Designing a minibinder for a ribonuclease P protein

The binder covers a surface of the ribonuclease P protein component from the PVC group, where a helix lies beside several strands and basic side chains surround exposed hydrophobic ones. The structures and binding effects described here are all computational estimates, and only experiments could confirm them.

The target sequence is: MSTRLPGAKYRSVFDSGRVLKGRLMSAWVVRKPDAGRQAGVVVSKKSFHDAVDRNRAKRIMREAFRLSVDQVPGDSDWVLVGRSSLRGKKVADVAAELRWMCGRC

The starting binder, with 83 residues and three helices, is: NLDLLDFDFDLEEIAGNRAAAQAALGSVFSAYLNYMAGAGGEEEDEEELEEMQKRFRRFLKKLEKRFSKEEIDEMLDRVAESQ

Structure prediction before any mutation:
Amino acid sequence: MSTRLPGAKYRSVFDSGRVLKGRLMSAWVVRKPDAGRQAGVVVSKKSFHDAVDRNRAKRIMREAFRLSVDQVPGDSDWVLVGRSSLRGKKVADVAAELRWMCGRC
Amino acid sequence: NLDLLDFDFDLEEIAGNRAAAQAALGSVFSAYLNYMAGAGGEEEDEEELEEMQKRFRRFLKKLEKRFSKEEIDEMLDRVAESQ
């Protein structure tokens, strides 16, 4: 399991990934035999103007993914995009949404 | 749609210039992330998302005319990490 996604996997996820829209984040997910529970986490400067807020959002999303690994399909790769509503939320809130997403991917 | 116009760039300007190509890819990637993070509506958003995904795919195909897959993957690594 990795919370860093290589560029080749970003290309794959954007090319054929399914989009899941949550309250706190949007996600692309691809299901492929060569996928391996990898996730890229990103935020936009438009949604998170302060670098401290962006880094916190990324850290929370990474930790939530790590804590949810038992629910993440083994043949899936992900890109998680933090929405501005993530501000002020806790790892547990994000993990709950991620588990909801895993049930629908 | 101004976000879709960000995908139009002059390939002659970036031809053979890795740094310029990476900057262009960064702009396209950032526009896509902004769309994903802030897209409103439900039904129209899904159609726009599919169109954005299609345009991003076309942009990568244009880059493949000048750069190897490995070079493009390295550019994506750098661009994604800078977000």

Each mutant is made from, and compared with, the best design so far. Edits always refer to binder residues.

Q: What does L33I/A39D do?

A: It is predicted to be beneficial, and both edits are kept. In helix 1, L33 touches only the target's V42, whereas the branched I33 also reaches W28, S44 and V81. The loop residue D39 brings a negative charge near the target's R83, though it only grazes it. Fuller packing is a plausible cause, but neither edit is tested alone.

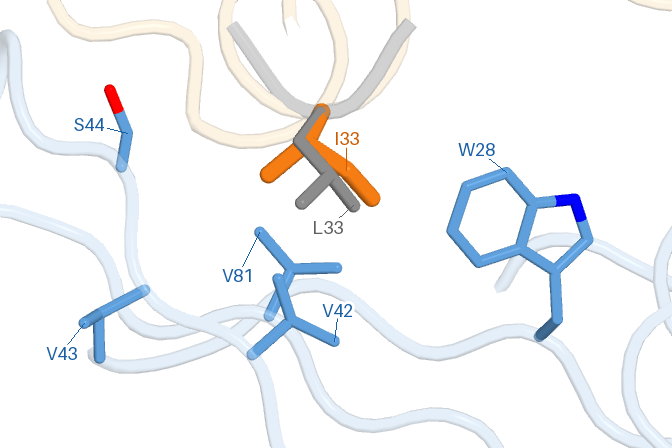
L33I beside target W28, V42, S44 and V81, with the old side chain gray, the new one orange and target residues blue. Here and below, any dashes link polar atoms that lie close in one sampled model; the discussion ignores those that don't recur across predictions.

Q: How does N34P/Q53N fare?

A: It scores below the best design so far and is dropped. Proline gives up N34's hydrogen bond to the target's S44 and may strain helix 1. In helix 2, the shorter N53 rests on target W28 and loses Q53's hydrogen bonds to the backbone of F14 and G17.

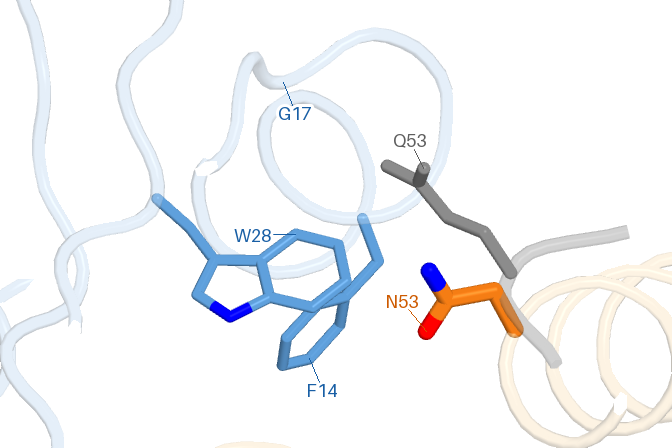
Q53N with target F14, G17 and W28.

Q: What about D39Q/D73M?

A: This pair is predicted to weaken binding and is discarded. Q39 gains a backbone hydrogen bond with the target's R83. In helix 3, however, M73 keeps only the contact with target A8, losing G7 and the salt bridge to R11. Removing acids that face arginines may be the cost.

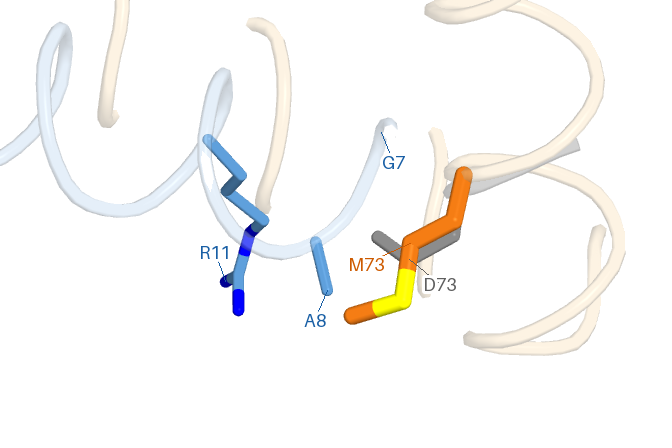
D73M with target G7, A8 and R11.

Q: What comes of M36Y/E46S/L60F?

A: The mutant is predicted to be neutral and is not adopted. In helix 1, Y36 still lies against the target's V19 and W28, but trades V81 for K21. In helix 2, F60 meets target R11 as leucine does, and position 46 makes no lasting contact either way.

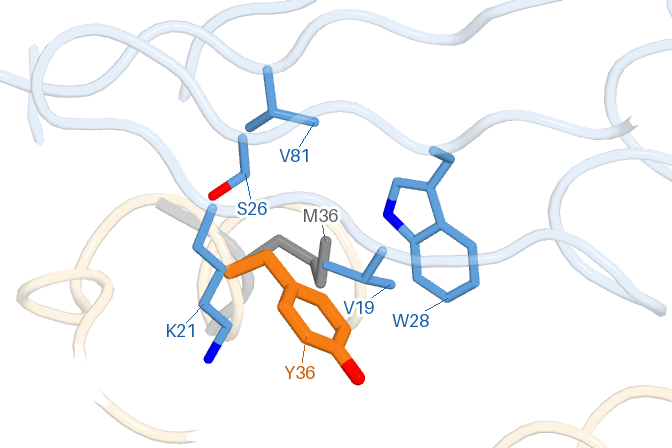
M36Y with target V19, K21, S26, W28 and V81.

Q: What is the effect of Y32F/F56W/R57L?

A: It scores about level, so nothing is kept. F32 loses the tyrosine's contact with target W28. In helix 2, W56 stays on the target's F14 and adds a hydrogen bond to D15, while L57 gives up arginine's salt bridge and hydrogen bond to that aspartate. Gains and losses may cancel.

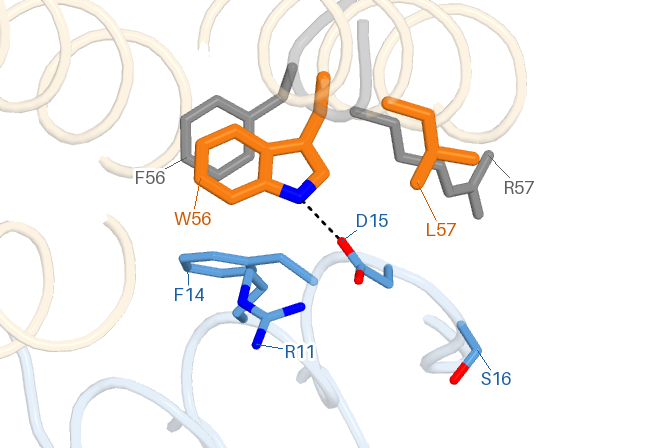
R57L and F56W with target R11, F14, D15 and S16.

Q: How does V28A/G38T/E64K compare?

A: It is superior by the score and becomes the best design so far. The charge reversal in helix 2 replaces a salt bridge to the target's R11 with one to D15, although K64 sits near the like charge of R11 and the binder's R57 loses its own bridge to D15. T38, in the loop, gains a backbone hydrogen bond with target R83. Position 28 has no stable contact before or after. The credit cannot be divided among these edits.

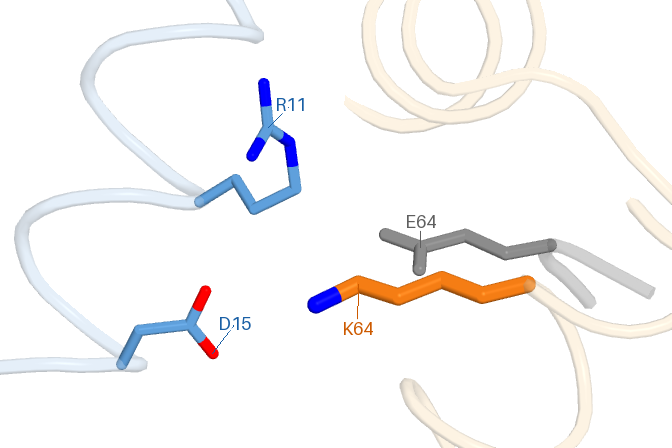
E64K with target R11 and D15.

Q: What happens with Y32A alone?

A: It is predicted to strengthen binding and is carried forward. Y32, in helix 1, lies against the target's F14 and W28 and hydrogen-bonds to W28, while alanine makes no lasting contact. The binder's M52 and Q53 now settle against W28, although I33 leaves it. Removing the ring, which Y32F retains, perhaps lets helix 2 approach more closely.

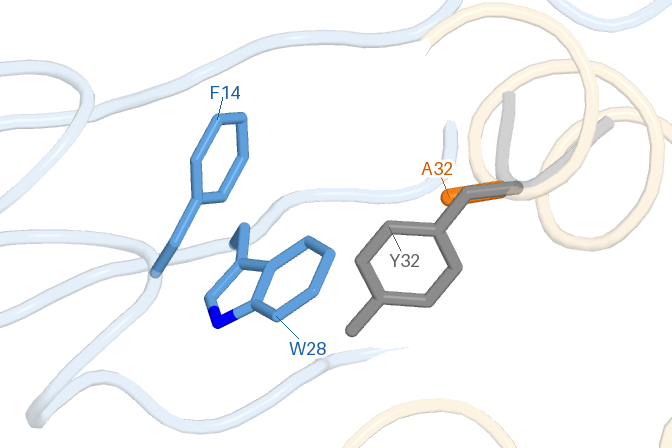
Y32A with target F14 and W28.

Q: What does A37V/E44Q/I72L bring?

A: The predicted effect is neutral, and the edits are left behind. V37, in helix 1, presses on the target's V81 and R83, which alanine only brushes, and L72 in helix 3 makes firmer contact with R11. Q44 in helix 2 loses the glutamate's contact with target K21.

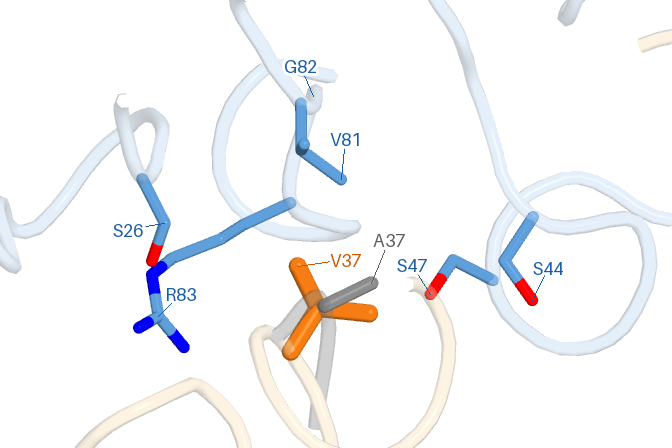
A37V with target S44, V81, G82 and R83.

Q: Where does L60Y/E81Y land?

A: It scores far below the best design so far and is rejected. L60 only skims the target's F14 and D15, whereas Y60 leans on R11. In helix 3, Y81 still touches target R4 but cannot form the glutamate's salt bridge. Since the earlier mutant containing L60F is neutral, the lost charge pair is a reasonable suspect, though unproven.

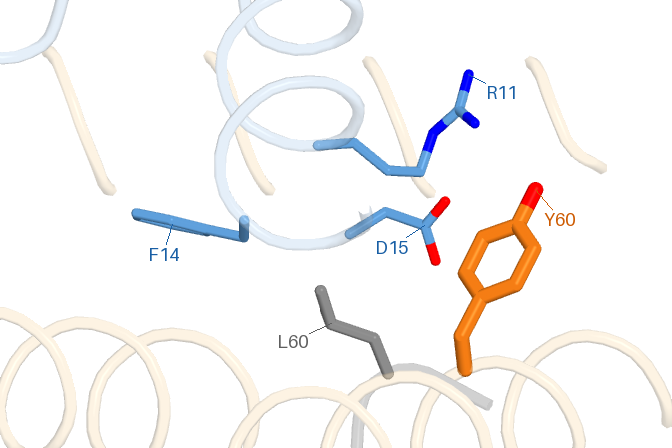
L60Y with target R11, F14 and D15.

Q: And D39N/L60P/E81N?

A: It is predicted to be strongly deleterious and is dropped. No reliable bound arrangement emerges, so the new contacts are unknown. The edits remove the acids that by now form salt bridges with the target's R83 and R4, and put a proline in helix 2. Any of these could contribute.

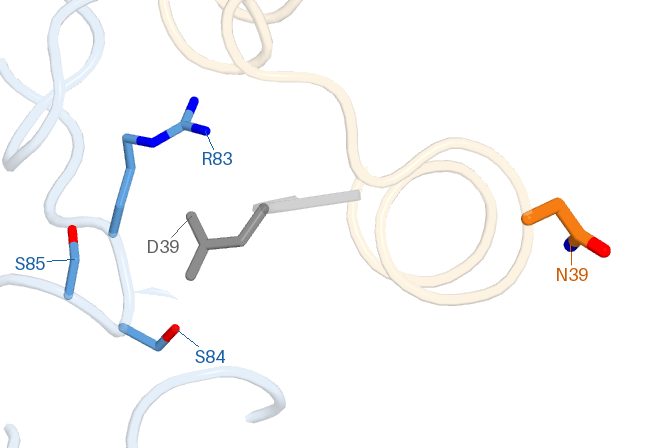
D39N laid onto the earlier design's pose, with target R83, S84 and S85.

Q: What follows from M36Y/D45Y/L60W?

A: This mutant is far inferior by the score and is not kept. Its placement on the target is uncertain. M36 had nestled among target V19, S26, W28 and V81, while D45 and L60 made only glancing contacts. Three large rings may crowd the interface, but M36Y also occurs in a neutral mutant and cannot be singled out.

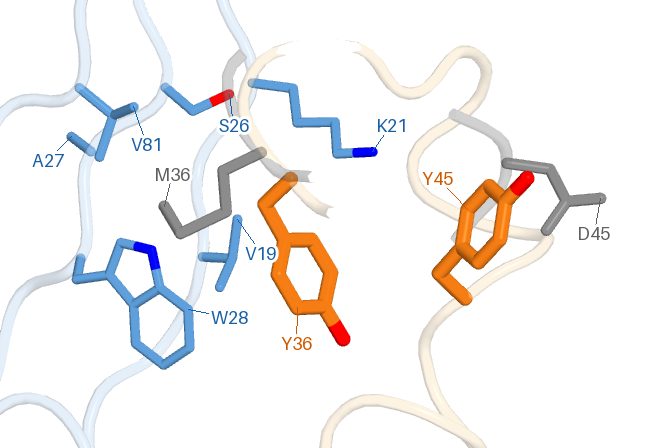
M36Y and D45Y with target V19, K21, S26, W28 and V81.

Q: What does D45N do by itself?

A: It is predicted to be neutral and is not adopted. Either side chain at this helix 2 position just brushes the target's K21, suggesting that the charge matters little in this design.

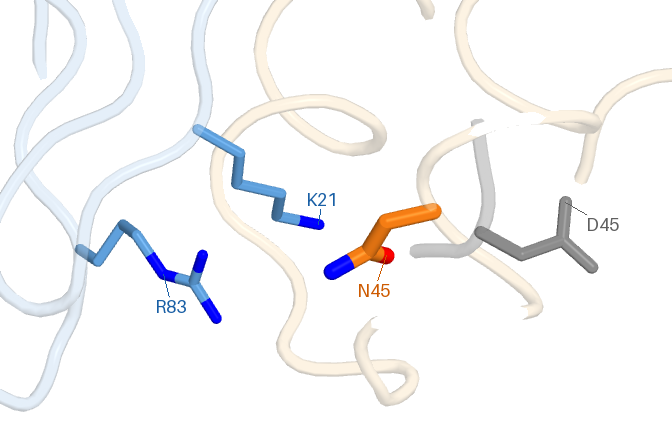
D45N with target K21 and R83.

Q: How does F56K/I72D/E81Y turn out?

A: It is predicted to weaken binding greatly and is discarded. The model cannot place it with confidence. Lysine replaces the ring that covers the target's F14, aspartate replaces a hydrophobic helix 3 residue that may support the fold, and the salt bridge to target R4 is again removed. Their separate costs are unknown.

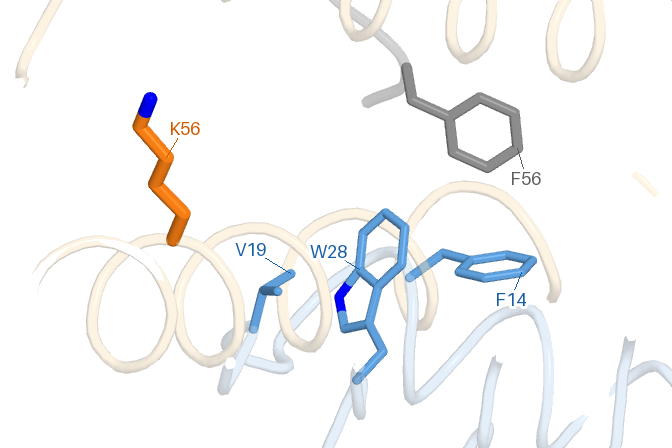
F56K laid onto the earlier design's pose, with target F14, V19 and W28.

Q: What results from E44P/M52E?

A: The score is essentially unchanged, and neither edit stays. P44 exchanges packing against the target's K21 for a backbone hydrogen bond with it. E52 loses the methionine's contact with target W28, but the binder's I33 returns to that ring, possibly compensating.

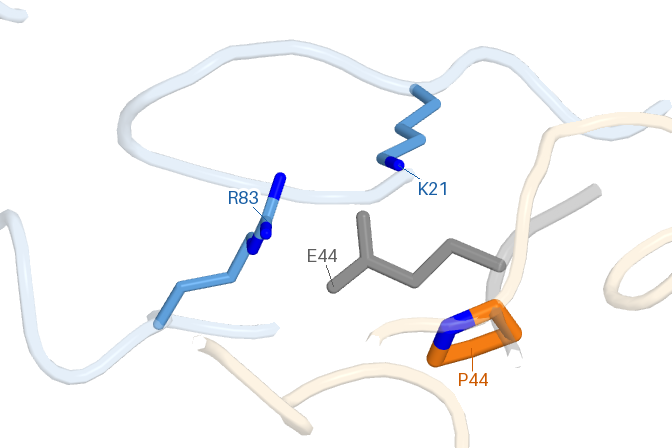
E44P with target K21 and R83.

Q: What about Q53N/K69L?

A: It scores above the best design so far and replaces it. N53 gives up a hydrogen bond to the backbone of target G17, keeps touching V19 and hydrogen-bonds to W28, which the binder's A32 and I33 now also contact. In helix 3, L69 lies against target R11 as lysine did, without the like charge. Q53N also appears in the inferior mutant with N34P, so its value may depend on the accompanying edit or on the room left by Y32A.

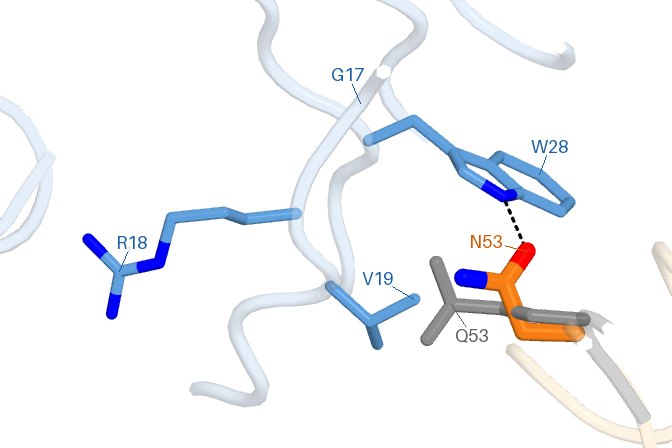
Q53N with target G17, V19 and W28.

Q: What does L49I/D77E change?

A: It is predicted to be deleterious and is dropped. In helix 2, I49 holds the target's V19 but loses K21. In helix 3, the longer E77 touches target G7 without the aspartate's hydrogen bond to its backbone. Both edits are conservative, so side-chain shape and reach probably matter here.

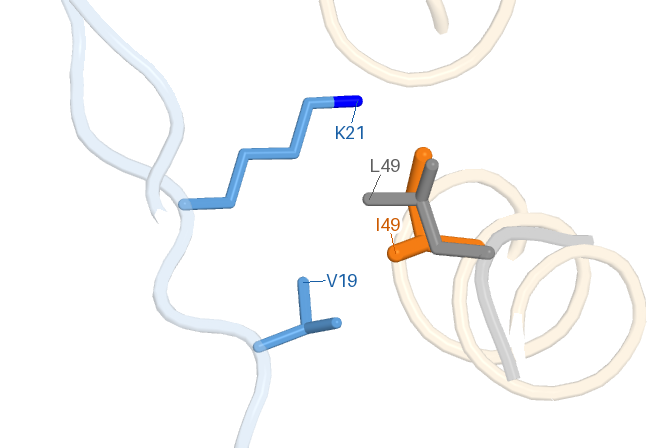
L49I with target V19 and K21.

Q: Which design is best overall?

A: The one carrying V28A/Y32A/L33I/G38T/A39D/Q53N/E64K/K69L. It scores far above the start, and its interface is predicted with confidence.

Its sequence is: NLDLLDFDFDLEEIAGNRAAAQAALGSAFSAAINYMATDGGEEEDEEELEEMNKRFRRFLKKLKKRFSLEEIDEMLDRVAESQ

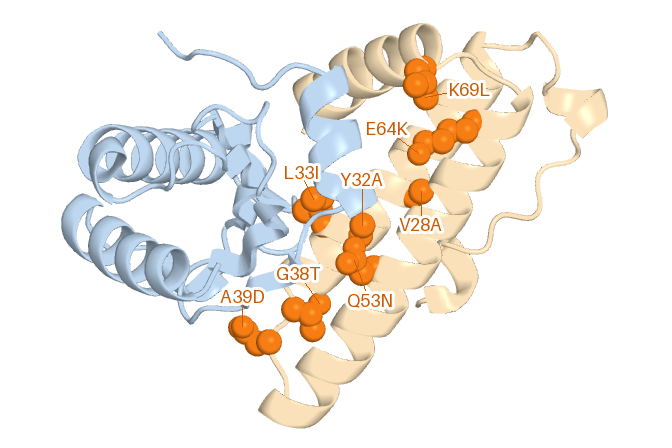
The final complex, with the target pale blue, the binder pale orange and side chains that differ from the start as orange spheres.

Q: What does this target want from a binder?

A: The predictions favor hydrophobic cover for the target's Y10, F14, V19, W28, V42 and V81, supplied by the binder's F29, I33, M36, L49, F56 and L76. They favor a small side chain at binder position 32, the only improvement traced to a single edit.

Around that core, the favored designs place binder acids D39, D73 and E81 toward target R83, R11 and R4, with K64 toward D15 and an uncharged L69 beside R11. Short polar side chains at 34, 53 and 77 hydrogen-bond to target S44, W28 and the G7 backbone. The charge at binder position 45 appears dispensable.

The predictions argue against removing those acids, putting proline at 34 or 60, charging positions 56 and 72, or adding several large rings at once. Each of these cautions rests on mutants with multiple edits.